A protein surface rich in lysine, aspartate and glutamate is comfortable in water, and a binder that covers it must compensate for the water it displaces. The site considered here, on a LytTR family transcriptional regulator DNA-binding domain-containing protein from Eubacteriales, mixes such charges with nonpolar side chains, mostly across helices and loops. The binder is a nanobody, whose three variable loops are CDR1, CDR2 and CDR3. All structures and binding outcomes here come from computation rather than experiment.

Target sequence: MVCKYIPVKTAKEIRRVYLDEILYIEKRRRQAILITESGKTVFYCNMDFLKQYVDERFLDCHRSYLFNMDKILRMADQTVYMEGGFRVFLGRECFRRGRKIFGEYIK

Starting nanobody: EVQLVESGGGVVQPGGSLRLSCAASGFTFSVISMYWYRQAAGIERELIAYINQFGYATYVDSVKGRFTISRDNSENTMYLQMNSLRAEDTGLYYCARPRRYGLGYDGRTEYIGHWGQGTLVTVSS

Predicted complex (target, then binder):
Amino acid sequence: MVCKYIPVKTAKEIRRVYLDEILYIEKRRRQAILITESGKTVFYCNMDFLKQYVDERFLDCHRSYLFNMDKILRMADQTVYMEGGFRVFLGRECFRRGRKIFGEYIK
Amino acid sequence: EVQLVESGGGVVQPGGSLRLSCAASGFTFSVISMYWYRQAAGIERELIAYINQFGYATYVDSVKGRFTISRDNSENTMYLQMNSLRAEDTGLYYCARPRRYGLGYDGRTEYIGHWGQGTLVTVSS
Repeated sequence: MVCKYIPVKTAKEIRRVYLDEILYIEKRRRQAILITESGKTVFYCNMDFLKQYVDERFLDCHRSYLFNMDKILRMADQTVYMEGGFRVFLGRECFRRGRKIFGEYIK
Repeated sequence: EVQLVESGGGVVQPGGSLRLSCAASGFTFSVISMYWYRQAAGIERELIAYINQFGYATYVDSVKGRFTISRDNSENTMYLQMNSLRAEDTGLYYCARPRRYGLGYDGRTEYIGHWGQGTLVTVSS
């Protein structure tokens, strides 16, 4: 089995962050924050960089987030509930789009 | 019902070009990775390229620079542009989608959930 990963390069390290360890990704101005089971990884990149390396398990329903749908516990009350106790409020329109995609994913 | 229908195969000379199409239905095409495999006579199907939901492509070394995979999400169609064709490119070309969305994929066919029927490409002098 070939495990897919995002290559992360910072001033201090070069490493692989495997997709199956990522809970979700938060994209801010110049940085991405990879929220994993073991902690956070922060590095500079744009959203197109992230989209190059992720696959269909990642839900794209909000301009600031990519959620690993294998790690979503539930979607309710305009909120995505992730493994590890994380929750992210999406708001009405993003939640509606995301819920539709997640519903197809888990069939 | 998931359906994948390939078209565009044919007979060409070495150095020629073909464009294959895969028309998809029965699922939300725009959110899934799509794959091209090929099968020469007497050999197992082999992965040649795939394209994620955002349009980013990955190729095996033997086709890099000669083949281009693309998708049109508005038409639920994936394409394979094949240039500089060689005799060893002869085979049956399949489009495929994964059984589970992306999980554990490494090119092995046991992770494929749906196949098309294939379109034949013959490269001969």

Residues are numbered sequentially along each chain, with no antibody numbering scheme. Each round mutates the running best, which at first is the starting nanobody.

Round 1 changes Y to T at position 56 in CDR2, where the tyrosine hydrogen bonds to the backbone of target D48 and lies against K51 and Q52. The variant is predicted to engage the target less strongly than the running best does, and is set aside. It yields no reliable model of the complex, but threonine is probably too short to replace either the ring or its distant hydroxyl.

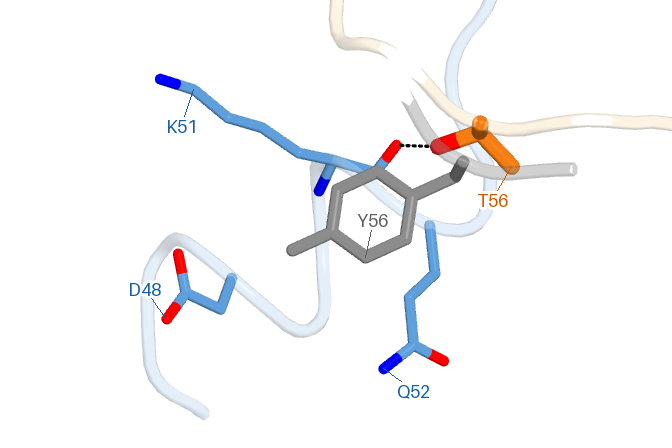
Y to T at position 56, with the old side chain gray, the new one orange, and target D48, K51 and Q52 blue. Each close-up shows one of several predicted models, with close polar atoms joined by dashes; the description keeps to bonds found in a majority of the models.

Round 2 pairs Y to N at position 56 with Y to M at position 101 in CDR3. The first tyrosine contacts target D48, K51 and Q52, and the second rests on target E56 and Y105. Predicted affinity worsens, and neither mutation is kept. The binding geometry is uncertain. Losing Y56 again could be enough, although the two effects cannot be separated.

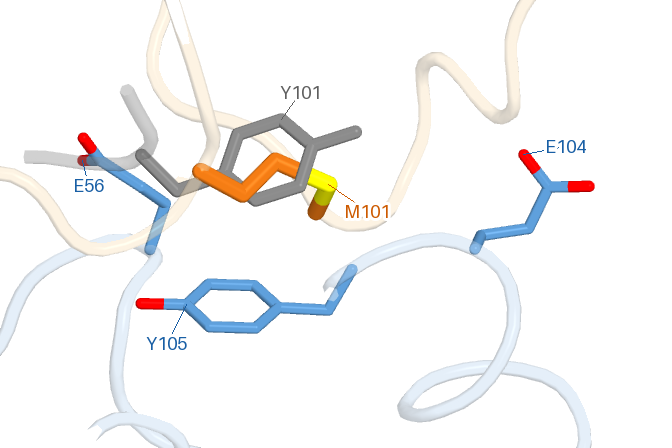
Y to M at position 101, with target E56, E104 and Y105.

Round 3 combines Q to R at position 53 in CDR2 with Y to G at position 101. The glutamine lies against target D55 and E56 and hydrogen bonds to their backbone, while the tyrosine touches target E56 and Y105. Adding the pair is expected to weaken binding, so the running best stands. No dependable pose emerges, and this round alone cannot say which mutation is responsible.

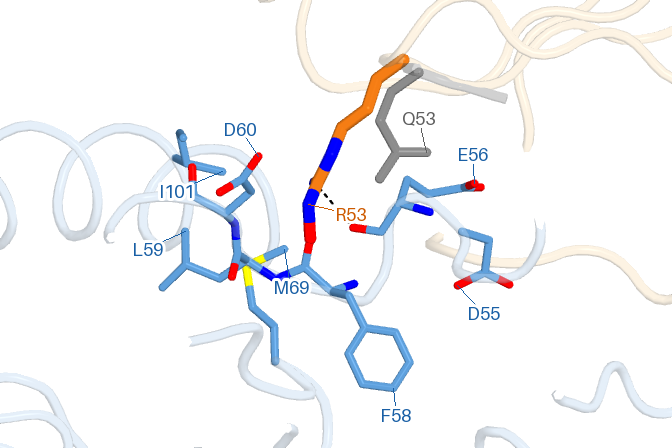
Q to R at position 53, with target residues including D55, E56 and F58.

Round 4 changes T to I at position 28 in CDR1, where threonine grazes target E104. The variant is predicted to engage the target about as strongly as the running best does, and T28 stays. Isoleucine settles against target K100 and E104, but nonpolar contact with these flexible, charged residues apparently brings little net benefit.

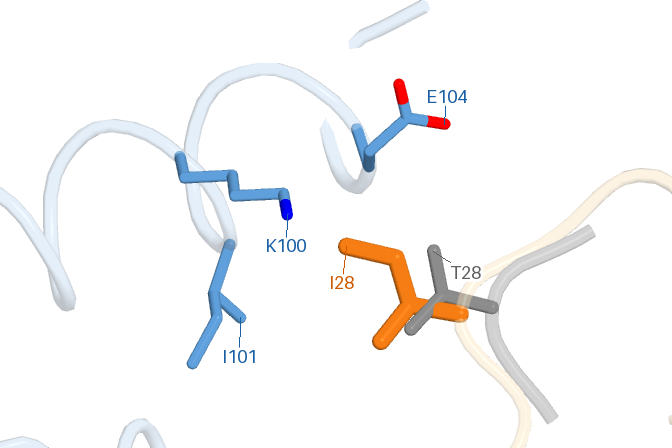
T to I at position 28, with target K100, I101 and E104.

Round 5 makes Y to G at position 101 alone, removing the ring that rests on target E56 and Y105. Predicted affinity improves, and this variant becomes the running best. The glycine backbone hydrogen bonds to target Y105, and binder S33 now packs against target E56. Glycine probably gives the loop the room or flexibility to bring its main chain close. By comparison, the loss in round 3 points to the arginine.

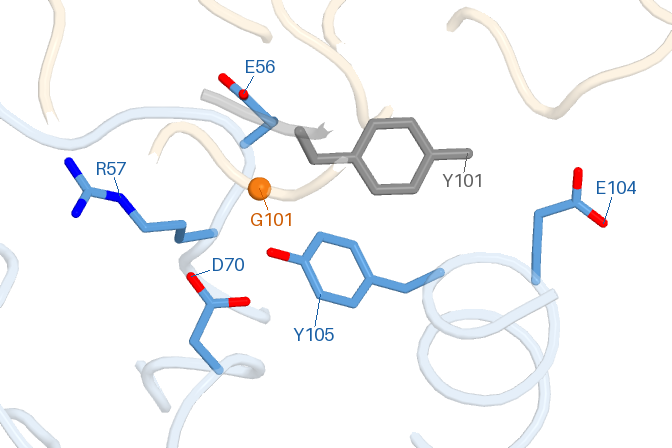
Y to G at position 101, with target residues including E56 and Y105.

Round 6 changes N to Y at position 52 in CDR2, where asparagine hydrogen bonds to the backbone of target K51 and V54. The mutation is expected to make binding far weaker and is dropped. The variant cannot be placed with confidence. A compact amide suits a close approach to backbone, whereas tyrosine would likely crowd the space and break those bonds.

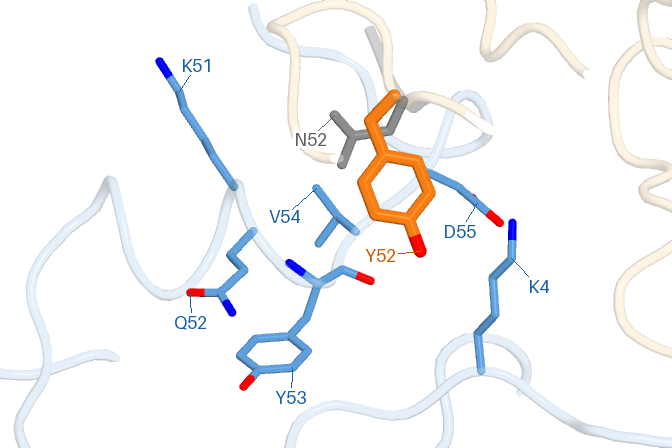
N to Y at position 52, laid onto the earlier design's pose, with target residues including K51 and V54.

Round 7 changes V to A at position 31 in CDR1, where valine touches target I101. The variant is predicted to engage the target more strongly than the running best does, and replaces it. Alanine still reaches I101, so a methyl group may simply fit better against this helix. The contacts do not explain the gain, however: binder Q53 loses its packing on target D55 and its bond to the E56 backbone, and binder Y105 loses a backbone bond to target V2.

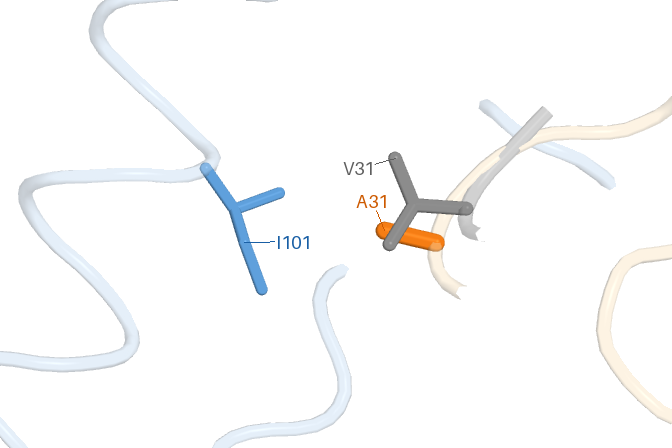
V to A at position 31, with target I101.

Round 8 joins Y to T at position 50 with Q to R at position 53, both in CDR2. The tyrosine leans on target K4, and the glutamine now hydrogen bonds to the backbone of target D55 and F58. Predicted affinity worsens greatly, and both mutations are discarded. There is no trustworthy pose to inspect. Arginine is again a suspect, which leaves the effect of threonine unknown.

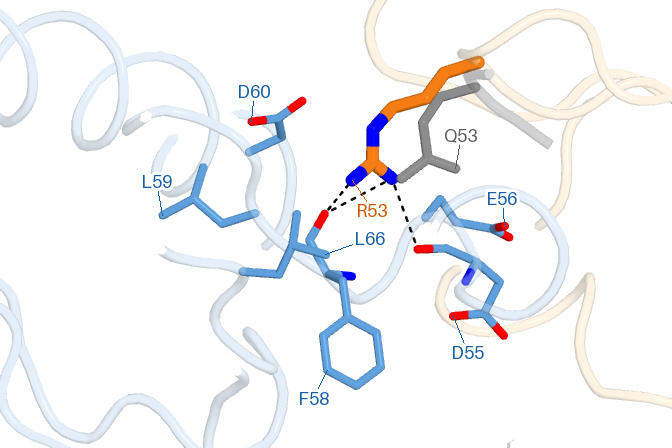
Q to R at position 53, with target residues including D55, F58 and L66.

Round 9 changes I to W at position 32 in CDR1, where isoleucine contacts target E56. Adding tryptophan is expected to tighten binding, and it is carried forward. The indole keeps the E56 contact and extends to target Y105. Its broad face probably helps by spanning a loop residue and a helix residue at once, even though binder S33 stops packing against E56.

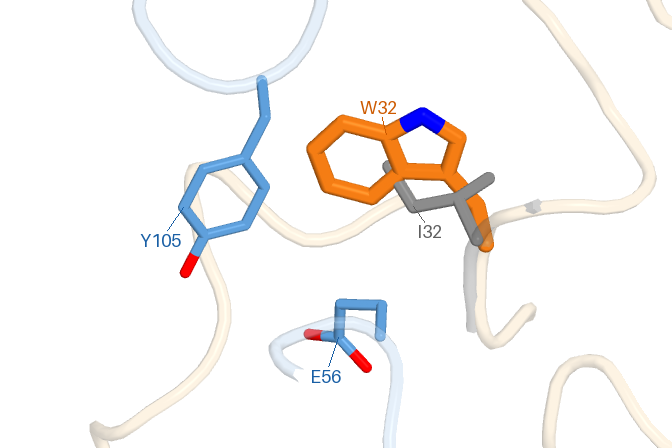
I to W at position 32, with target E56 and Y105.

Round 10 combines S to Q at position 33 in CDR1 with L to G at position 103 in CDR3. The serine hydrogen bonds to target E56, and the leucine brushes target M1. The variant is predicted to engage the target more strongly than the running best does, and both mutations are kept. Q33 only skims target V54, D55 and E56, and G103 has no lasting contact, but binder R100 gains a hydrogen bond to the backbone of target I106. The benefit may come from CDR3 settling differently, though neither mutation can be credited alone.

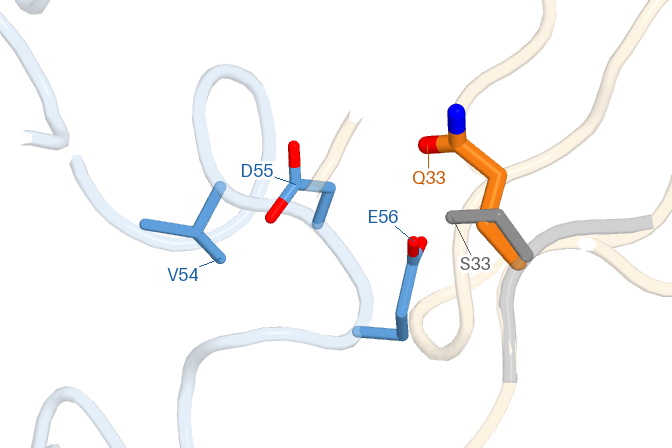
S to Q at position 33, with target V54, D55 and E56.

Round 11 changes P to I at position 98 in CDR3, where proline sits against target E56. Predicted affinity worsens, so proline remains. Isoleucine keeps that contact, but binder W32 shifts from target E56 to E104, Q53 stops packing against target D55, and R100 loses its bond to target I106. Proline's ring restricts the backbone and may hold the neighboring residues in register.

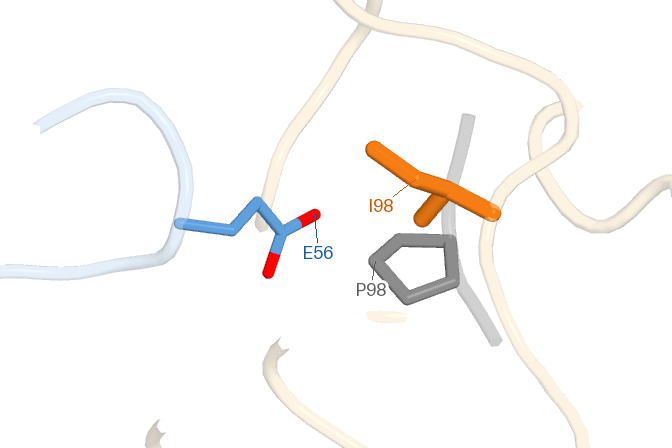
P to I at position 98, with target E56.

Round 12 makes R to V at position 100 and Y to V at position 111, both in CDR3. The arginine lies along target Y105 and I106 and hydrogen bonds to the backbone of I106 and K107, while the tyrosine just reaches target M1. The pair is expected to make binding much weaker and is not retained. V100 keeps only a glancing contact with target Y105, and V111 has no stable partner. Target D55 gains contact with binder Q33 but loses interactions with binder Q53 and Y105. Removing arginine's reach and hydrogen bond donors is a plausible cause, though it is not isolated.

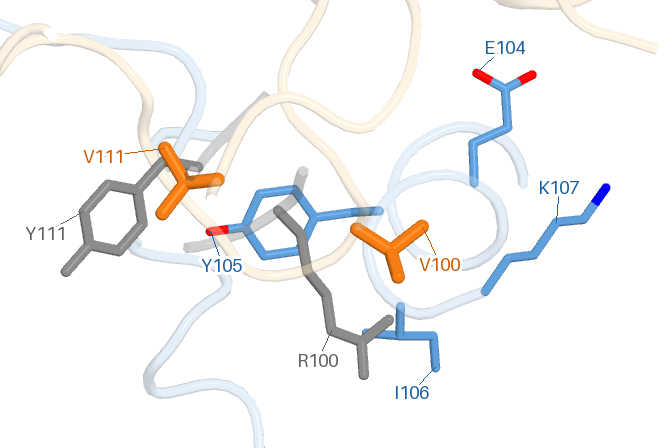
R to V at position 100 and Y to V at position 111, with the old binder laid onto the new pose beside target E104, Y105, I106 and K107.

Round 13 makes Q to R at position 53 alone. The glutamine packs against target D55 and hydrogen bonds to the backbone of D55 and F58. The variant is predicted to engage the target far less strongly than the running best does, and Q53 stays. As in rounds 3 and 8, no reliable pose results. Arginine is longer and lacks the amide's acceptor oxygen, so it probably cannot pair with this backbone in the same way, despite the acidic residues nearby.

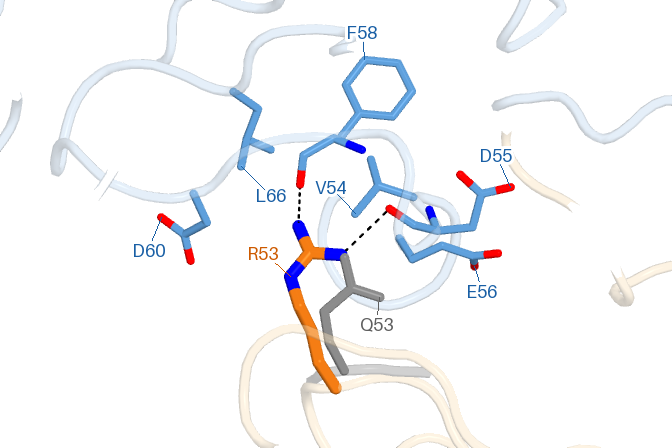
Q to R at position 53, with target residues including D55, F58 and D60.

Round 14 changes G to Q at position 101, where the glycine backbone hydrogen bonds to target Y105. Predicted affinity worsens sharply, and glycine is retained. Glutamine finds no steady partner. Binder R100 loses its bond to target I106, and at target D55, binder Q33 packs in place of Q53 while binder Y105 loses its hydrogen bond. Together with round 5, this suggests that a sizable side chain here disturbs the seating of CDR3.

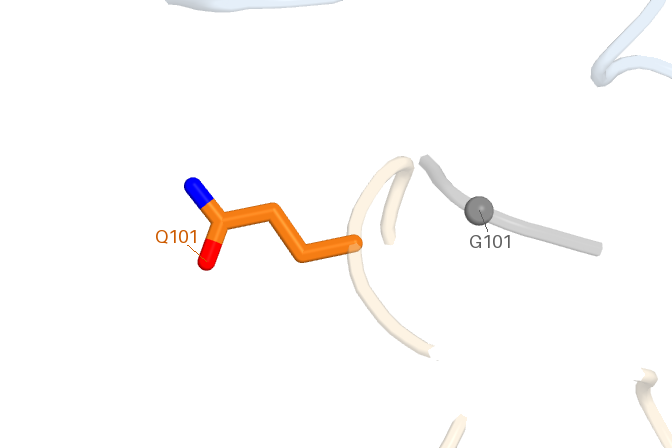
G to Q at position 101, with the old binder laid onto the new pose and no target residue near enough to draw.

Round 15 changes R to W at position 108 in CDR3, where arginine lightly touches target M1. Adding tryptophan is expected to make binding far weaker, and the running best is unchanged. W108 and binder Y105 both pack against M1, and binder D106 gains a salt bridge to target K4. However, binder Y105 gives up target K4 and D55, which suggests that the new contacts come at the price of more valuable ones.

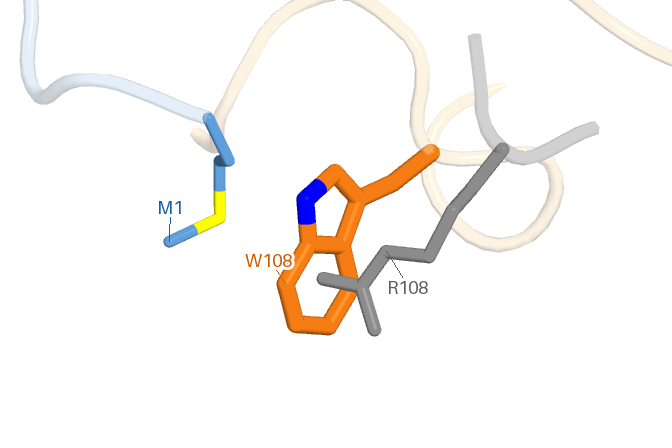
R to W at position 108, with target M1.

Round 16 pairs A to F at position 31 with Q to Y at position 33. The alanine rests on target I101, and the glutamine skims target V54, D55 and E56. The variant is predicted to engage the target much less strongly than the running best does, and is set aside. Its placement is uncertain. Aromatic rings on both sides of binder W32 may overcrowd CDR1, but either mutation could be responsible.

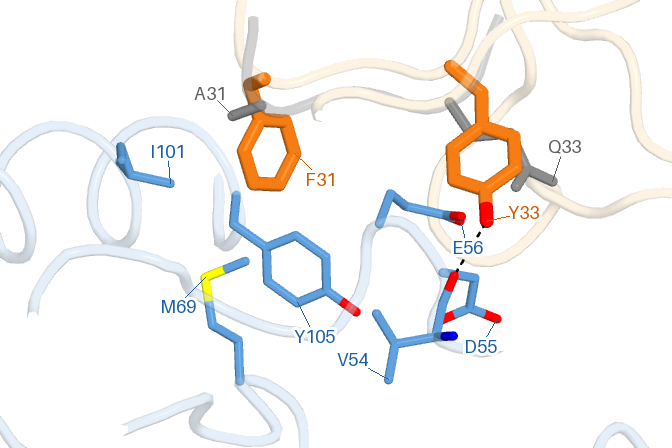
A to F at position 31 and Q to Y at position 33, with target residues including V54, D55, E56 and I101.

Round 17 changes R to M at position 108, replacing the arginine that grazes target M1. Predicted affinity worsens, and arginine stays. Methionine makes no persistent contact; binder D106 and Y111 now touch M1, while binder Y105 leaves target V2. Both replacements at this position disturb binder Y105, so arginine may act indirectly by supporting the shape of CDR3.

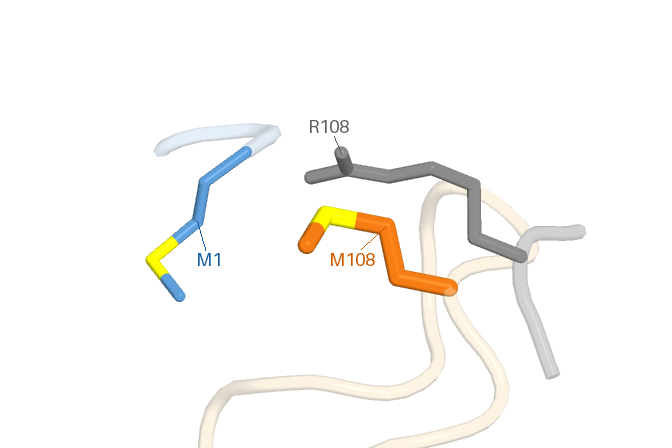
R to M at position 108, with target M1.

The best design overall is the one from round 10. It carries V to A at position 31, I to W at position 32, S to Q at position 33, Y to G at position 101 and L to G at position 103. It is predicted to bind far better than the starting nanobody, and its interface is modelled with confidence.

Final nanobody: EVQLVESGGGVVQPGGSLRLSCAASGFTFSAWQMYWYRQAAGIERELIAYINQFGYATYVDSVKGRFTISRDNSENTMYLQMNSLRAEDTGLYYCARPRRGGGGYDGRTEYIGHWGQGTLVTVSS

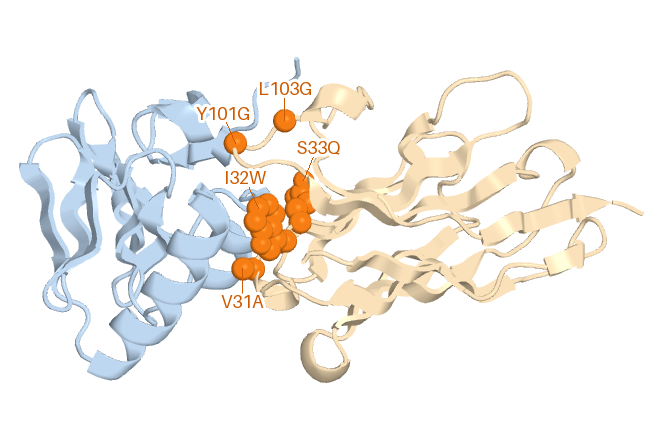
The final complex, with the target pale blue, the binder pale orange, and side chains that differ from the start as orange spheres.

The predictions favor a binder that meets this charged surface largely through hydrogen bonds to the target's backbone, supported by aromatic packing. In CDR2, that means the amides N52, for target K51 and V54, and Q53, for target D55 and F58. Binder Y56 supplies both a ring and a bond to target D48, while F54, which is never varied, covers target K51, V54 and D60. In CDR1, they favor a small residue at position 31 against target I101 and a broad aromatic at position 32 across target E56 and Y105. Binder T28 bonds to target E104, though isoleucine serves about as well.

In CDR3, the favored arrangement has proline at position 98, arginine at position 100 reaching the backbone of target I106 and K107, and glycines at positions 101 and 102 bonding through their main chain to target Y105 and E56. Binder Y105 lies across target V2, K4 and D55, perhaps helped by R108, and binder Q33 and G103 are supported only as a pair. The predictions disfavor a bulky ring at position 52, arginine at 53, a short residue at 56, a sizable side chain at 101, and nonpolar replacements at 98 or 108, even when these add contacts.